The nanobody covers a patch of a sulfurtransferase from Pseudomonadota where short stretches of helix and strand meet several loops and the chain's C-terminal end. The surface mixes exposed hydrophobic side chains with charged ones and with backbone groups free to hydrogen-bond. Every structure and binding effect here comes from a prediction model, so each is presumably a sensible guess, but none is a measurement.

The target sequence is: MTGCAKNEGWFQPLVPVPGVTPVGEAEMLHALNDPDAMVVDMRSMPEFLAATIPTAVNIPFTEVALRMNDLGCDKAADGKWNCTKAKKLYAFCNGPVCPQSPIAIRAITRDGFPANKIFYYRGGMLDWMALGLTTQPGEF

The starting nanobody is: QVQLQESGGGLVQAGGSLRLSCAASGNSFLLNRMGWYRQAPGKEREFVAAIYRSGITFYADSVKGRFTISRDNAKNTVYLQMNSLKPEDTAVYYCASRGGKYWGQGTQVTVSS

Backbone model:
Amino acid sequence: MTGCAKNEGWFQPLVPVPGVTPVGEAEMLHALNDPDAMVVDMRSMPEFLAATIPTAVNIPFTEVALRMNDLGCDKAADGKWNCTKAKKLYAFCNGPVCPQSPIAIRAITRDGFPANKIFYYRGGMLDWMALGLTTQPGEF
Amino acid sequence: QVQLQESGGGLVQAGGSLRLSCAASGNSFLLNRMGWYRQAPGKEREFVAAIYRSGITFYADSVKGRFTISRDNAKNTVYLQMNSLKPEDTAVYYCASRGGKYWGQGTQVTVSS
Repeated sequence: MTGCAKNEGWFQPLVPVPGVTPVGEAEMLHALNDPDAMVVDMRSMPEFLAATIPTAVNIPFTEVALRMNDLGCDKAADGKWNCTKAKKLYAFCNGPVCPQSPIAIRAITRDGFPANKIFYYRGGMLDWMALGLTTQPGEF
Repeated sequence: QVQLQESGGGLVQAGGSLRLSCAASGNSFLLNRMGWYRQAPGKEREFVAAIYRSGITFYADSVKGRFTISRDNAKNTVYLQMNSLKPEDTAVYYCASRGGKYWGQGTQVTVSS
């Protein structure tokens, strides 16, 4: 779990789960103003609070599978997730060696989130900042 | 698009309590995260509390232990129970969604000493 803040991790695959769409900054910029898109910063809360992508909400990767109702899913009486109303999820962490969003993506797709609604911004905060794009302090 | 309507503000003496309500309507996807911000005269708007549909809550340090945020997902209504109020809590309180991108008109809270 330490690869995100240090360049000690493994390069993550472009497509963590079949059906997930890899995206770059152009798609992320579009998502900022799309009412059917949720931009989720899957890093730690301190990292999010210090600087994040505008409009992002913070759901740390360790919490996301427990918080799928925050992604637009409903928990059925049998305890399984119903994600038929889920909309587009744009997921990111620090960059290509950061396993946090891929781990979360694999966990939520295993639990019923539709892979074709997931957009993986592999470039993450590293790419966003290197391109000089606007960041903001995170807001809960 | 969302619509947010605050209520429950008023004048209260220090040490007292108030309960604010925020009735929300519109795109439910945008209401997954809701919260309260406040703005005192001459100051920037500041975060007070937030609650997610999952029930996870966050509080500003200045209100922890005194304020409690809750929500009724069936009614799309968010509440802020404010106890042990201090004059420095005097502000216009705004209901907000999606990290403050959508705001209500605000409700005045005035705490007299």

Residues are numbered straight along each chain, with no antibody scheme. Mutations are always in the nanobody, and each round is compared with the parent, the best design up to that point.

Round 1 tries R53W/F58R in CDR2. The nanobody's Arg53 hydrogen-bonds through its backbone to the target's Asp70, while Phe58 rests against the target's Met45 and Phe140. Predicted affinity is essentially unchanged, and the parent stays. Trp53 keeps the backbone bond. Arg58 still touches Phe140, but loses Met45 and sits near the target's Arg67, a pairing of like charges that could offset a gain elsewhere.

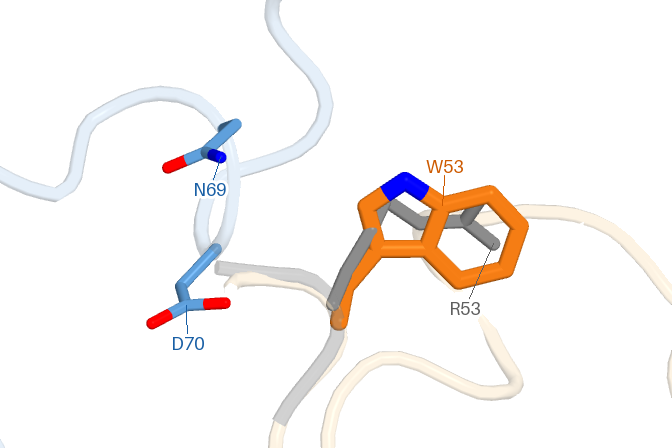
R53W beside the target's Asn69 and Asp70, with the old side chain gray, the new one orange and target residues blue. Each close-up shows one of several predicted models, with close polar atoms joined by dashes; the text counts only contacts that most of the models share.

Round 2 pairs Y52R in CDR2 with G99F in CDR3. Tyr52 lies against the target's Asp70 and Phe140, and Gly99 only grazes its Glu139 and Phe140. Computed binding goes down sharply, and the model cannot place the nanobody reliably. Losing the tyrosine ring or adding bulk at the glycine could each be responsible.

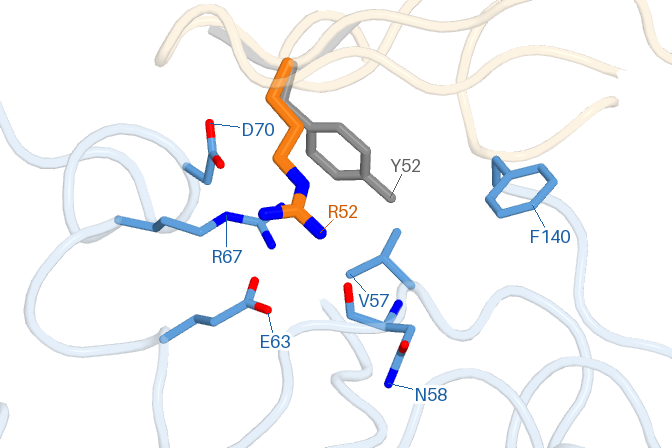
Y52R, overlaid on the parent's pose, near the target's Val57, Arg67, Asp70 and Phe140.

Round 3 makes R98L alone, at a CDR3 arginine that hydrogen-bonds to the backbone of the target's Ala37. The variant comes out behind in the prediction, with no dependable binding geometry. A leucine side chain cannot donate a hydrogen bond, which probably accounts for the loss.

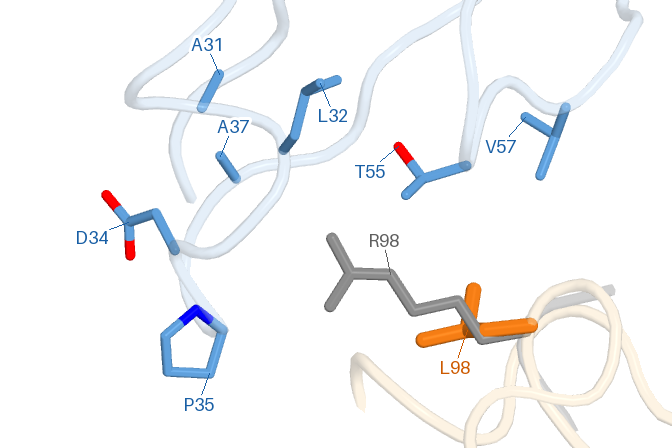
R98L, overlaid on the parent's pose, near the target's Leu32, Asp34 and Ala37.

Round 4 turns to CDR1 with R33Y. Arg33 lies on the target's Val57 and Phe140 and hydrogen-bonds to the backbone of Glu139 and Phe140. The mutation is predicted to destabilize the complex severely, leaving the docking uncertain. A guanidinium group can serve several backbone oxygens at once, and a rigid tyrosine with one hydroxyl presumably cannot substitute.

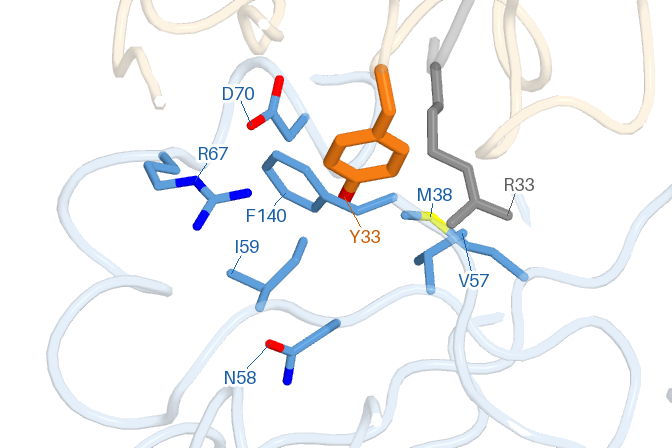
R33Y among the target's Met38, Val57, Asp70 and Phe140.

Round 5 changes all three CDRs with R33K/F58N/K101D. Arg33 holds the target's C-terminal backbone, Phe58 touches its Met45 and Phe140, and Lys101 hydrogen-bonds to the backbone of its Leu32. Predicted affinity is much lower, and no trustworthy arrangement emerges. Lysine offers fewer hydrogen bonds than arginine, and aspartate would face a carbonyl poorly, but the blame cannot be divided among the three mutations.

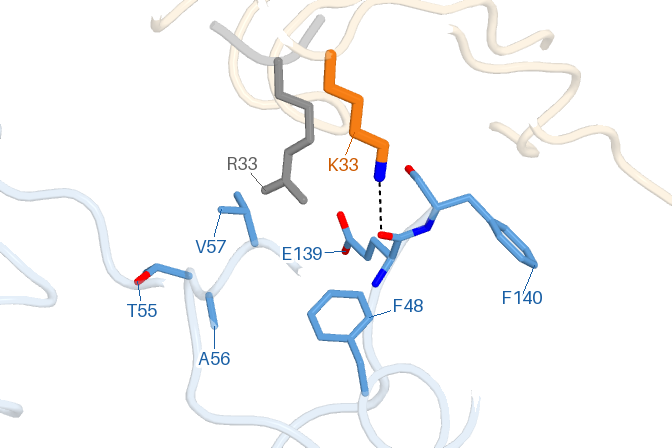
R33K near the target's Val57, Glu139 and Phe140.

In round 6, Y52K/F58L replaces two CDR2 rings that both touch the target's Phe140, with Tyr52 also meeting Asp70 and Phe58 meeting Met45. The pair is predicted to diminish binding greatly, and the nanobody finds no settled position. Removing both rings may leave too little surface against Phe140, though neither change is tested alone.

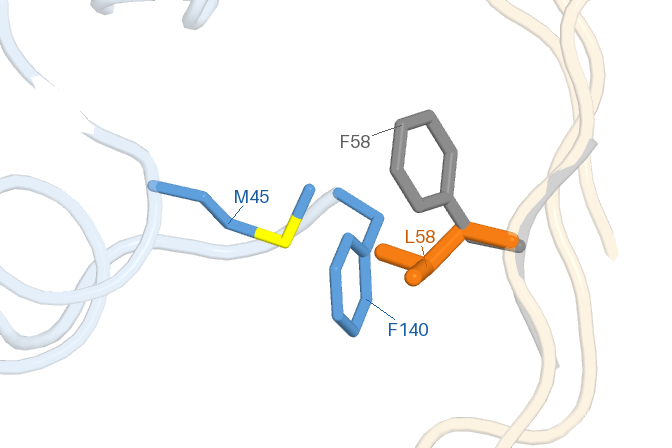
F58L, overlaid on the parent's pose, with the target's Met45 and Phe140.

Round 7 combines L30V/Y52V/I56L. Leu30 in CDR1 just brushes the target's Pro35, while in CDR2 Tyr52 contacts its Asp70 and Phe140 and Ile56 leans on its Arg67. This variant falls far behind in the prediction, without a credible pose. All three variants lacking Tyr52 fare badly, which suggests that the ring matters, although each carries other mutations too.

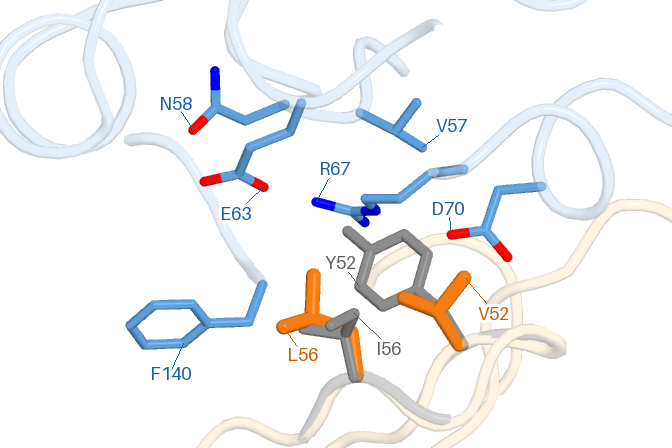
Y52V and I56L, overlaid on the parent's pose, near the target's Arg67, Asp70 and Phe140.

Round 8 tests F58N/R98K, altering the ring that meets the target's Met45 and Phe140 and the arginine that bonds to its Ala37 backbone. Computed binding drops steeply, and the placement is unreliable. Lysine keeps the charge but may lack the reach and geometry of Arg98; the share due to Asn58 cannot be read from this pair.

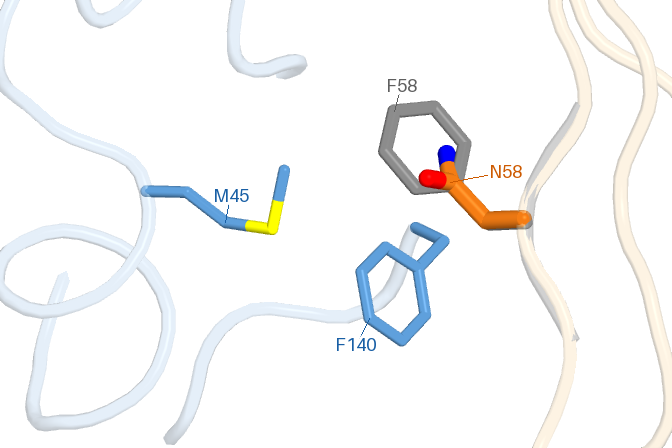
F58N, overlaid on the parent's pose, with the target's Met45 and Phe140.

Round 9 makes I56D, at the CDR2 residue resting on the target's Arg67. Predicted affinity is far lower, and the model settles on no clear complex. One might expect a salt bridge to the arginine, but the target's Asp70 is also nearby. The site probably prefers nonpolar contact along Arg67 to another carboxylate.

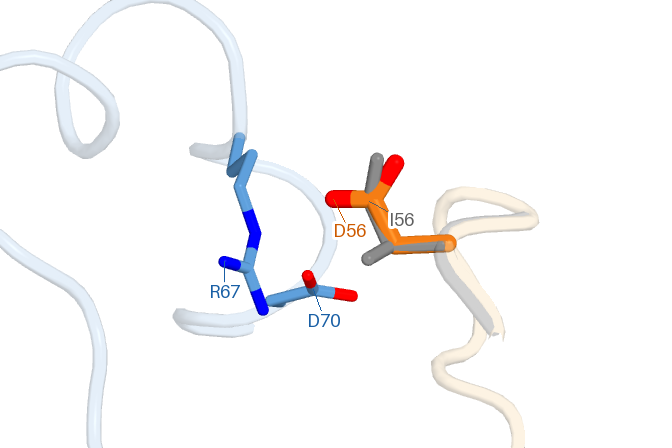
I56D, overlaid on the parent's pose, with the target's Arg67 and Asp70.

Round 10 takes R53W by itself, where the arginine's contact is a backbone hydrogen bond to the target's Asp70. It is predicted to boost binding substantially and becomes the parent. Trp53 retains that bond and lays its indole against the target's Asn69, plausibly adding buried surface. Elsewhere, the nanobody's Asn27 gains a hydrogen bond to Lys87, Phe29 reaches Gly72, and Arg98 bonds to the Asp34 backbone, while Ala50 leaves Phe140. By comparison, F58R appears to cancel this benefit in round 1.

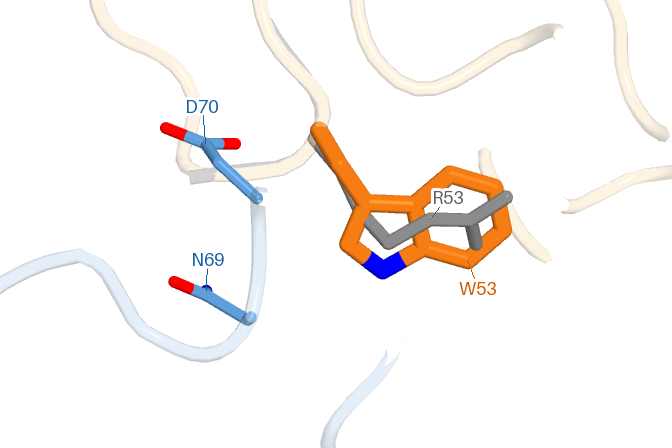
R53W with the target's Asn69 and Asp70.

Round 11 tries N27H/N32L in CDR1. In the current parent, Asn27 hydrogen-bonds to the target's Lys87 and Pro35 backbone, and Asn32 touches its Met38 and bonds to its Asp70 backbone. Computed binding goes down, so neither mutation is kept. His27 merely skims Pro35 and Asp36, Leu32 of the nanobody contacts Met38 and Asp70 without a hydrogen bond, and Phe29 loses Gly72. The vanished polar contacts are the likely cost.

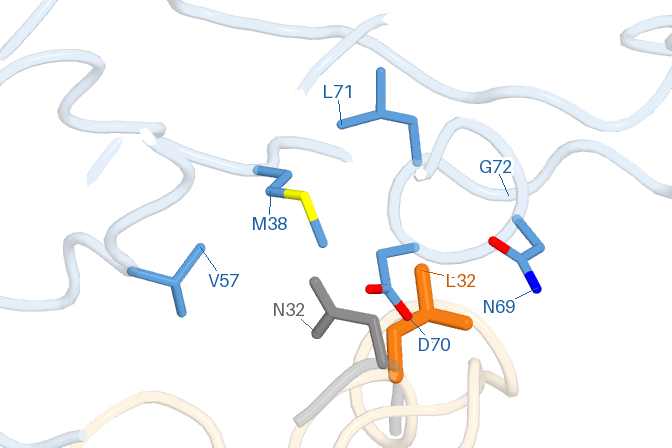
N32L among the target's Met38, Asn69, Asp70 and Gly72.

Round 12 introduces T57A/F58N in CDR2. Thr57 has no consistent contact with the target, whereas Phe58 sits on its Met45 and Phe140. The pair comes out ahead in the prediction and is carried forward. Ala57 stays clear of the target, Asn58 hardly reaches Met45, and the framework's Phe47 picks up Glu139. These contacts do not really explain the gain. They do show that Phe58 is dispensable in this background, which shifts suspicion in rounds 5 and 8 toward the accompanying mutations.

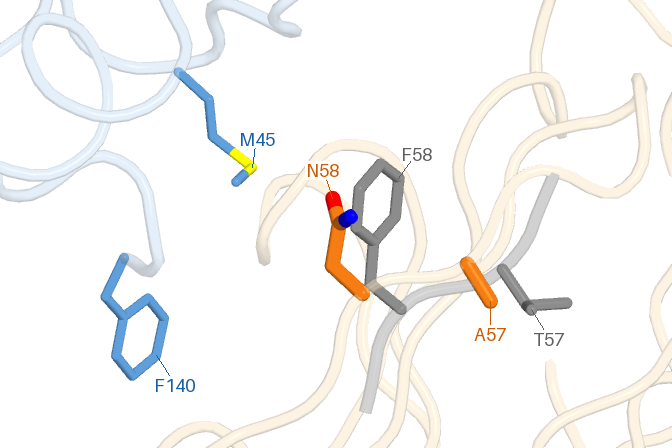
F58N and T57A, with the target's Met45 and Phe140.

Round 13 makes K101G in CDR3. Lys101 now hydrogen-bonds to the backbone of the target's Leu32 and Asp34 and lies against its Thr55. The change is predicted to destabilize the complex strongly, and no convincing pose remains. Glycine removes all the side-chain contacts and may also loosen the loop that carries Arg98.

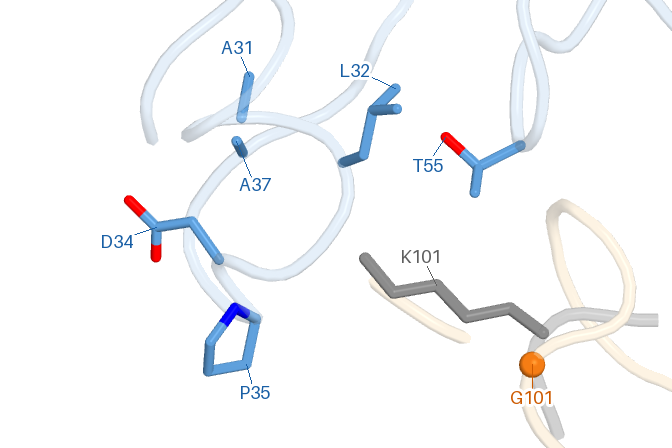
K101G, overlaid on the parent's pose, near the target's Leu32, Asp34 and Thr55.

Round 14 combines M34I/N58R/K101G. Met34 in CDR1 makes no lasting target contact, Asn58 grazes the target's Met45, and Lys101 engages its Leu32, Asp34 and Thr55. Predicted affinity is again far lower, with the orientation unresolved. K101G does comparable harm alone, so this says little about the other two mutations.

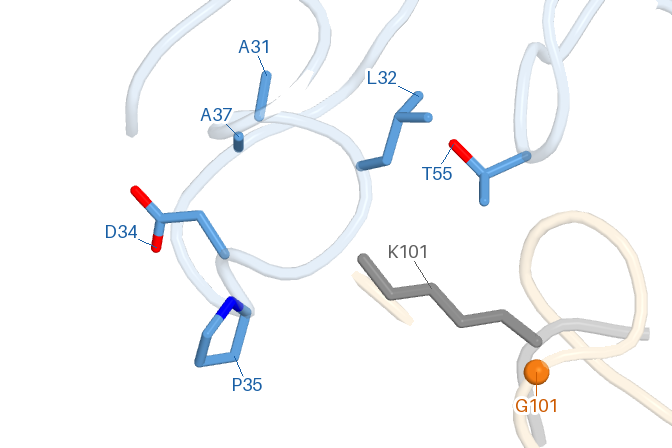
K101G, overlaid on the parent's pose, with the target's Leu32, Asp34, Pro35 and Thr55.

Round 15 tries L30S/N58R/K101G. Leu30 and Asn58 lightly touch the target's Pro35 and Met45, respectively, and Lys101 makes the same backbone bonds as before. Computed binding falls a long way, and the model gives no firm placement. The missing lysine is once more a sufficient explanation.

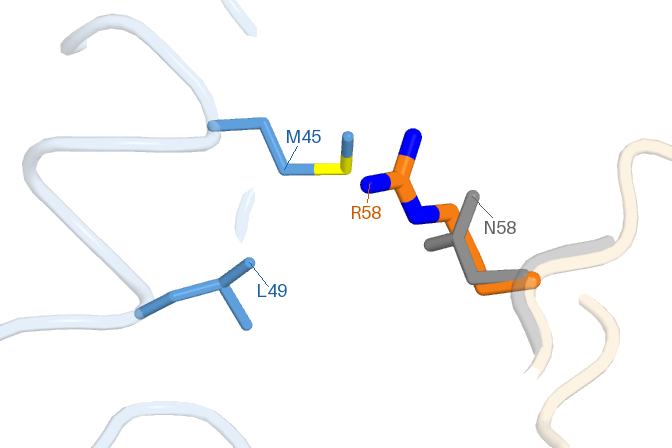
N58R, overlaid on the parent's pose, near the target's Met45 and Leu49.

Round 16 brings together L30S/M34I/N58R, at residues that respectively brush the target's Pro35, make no regular contact, and skim its Met45. Predicted affinity is higher, and the variant becomes the parent. Ser30 and Ile34 make no persistent target contacts, while Arg58 lies against Met45 and Phe140 and Arg98 gains Val57. Two hydrogen bonds to target backbone disappear, from Tyr52 to Asn58 and from Lys101 to Leu32.

The long arginine may help by restoring contact with Met45 and Phe140, and the close approach to Arg67 seen in round 1 is not evident here. Still, none of the three mutations can be credited alone. Their favorable prediction together supports K101G as the problem in rounds 14 and 15.

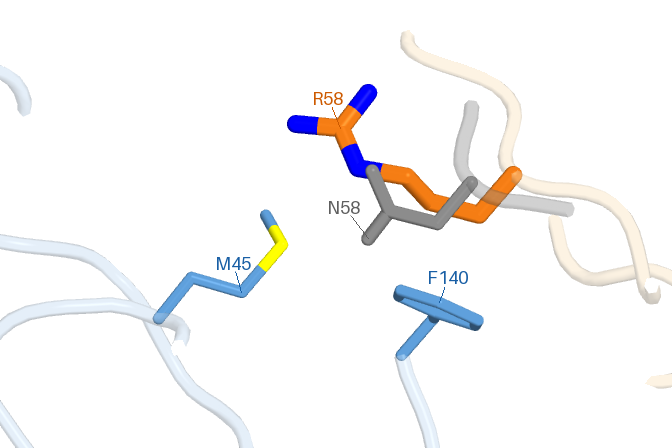
N58R with the target's Met45 and Phe140.

The best design overall is this one, carrying L30S/M34I/R53W/T57A/F58R relative to the start. Its predicted affinity is far higher than that of the starting nanobody, and its interface is modelled with confidence.

Its sequence is: QVQLQESGGGLVQAGGSLRLSCAASGNSFSLNRIGWYRQAPGKEREFVAAIYWSGIARYADSVKGRFTISRDNAKNTVYLQMNSLKPEDTAVYYCASRGGKYWGQGTQVTVSS

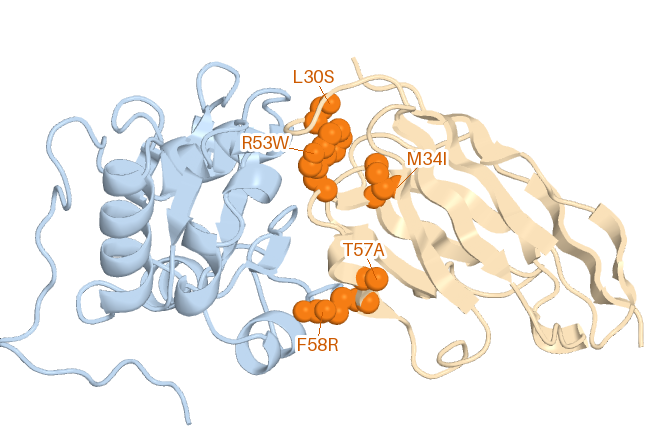
The final complex, with the target pale blue, the nanobody pale orange and side chains differing from the start shown as orange spheres.

On this target, the predictions favor long, positively charged side chains that hydrogen-bond to exposed backbone: Arg33 at the target's Glu139 and Phe140, and Arg98 at its Ala37. Lys101 is also worth keeping, although its contacts vary and are not prominent in the final model. Around the target's Asp70, the preference is for aromatic Tyr52 and Trp53, hydrogen-bonding Asn32 and Ser54, and nonpolar Ile56 against Arg67. Tryptophan at 53 is the one mutation shown to raise predicted affinity by itself.

The nanobody's Phe29 covers the target's Asp36 to Met38, and framework residues Tyr37 and Phe47 meet its C-terminal end, though none of these three is varied. Position 58 is more forgiving, accepting phenylalanine, asparagine or arginine depending on the background. The predictions argue against replacing Arg33 or Arg98, stripping the side chain from 101, placing an acid at 56, and, less conclusively, giving up Tyr52 or the hydrogen bonds of Asn27 and Asn32.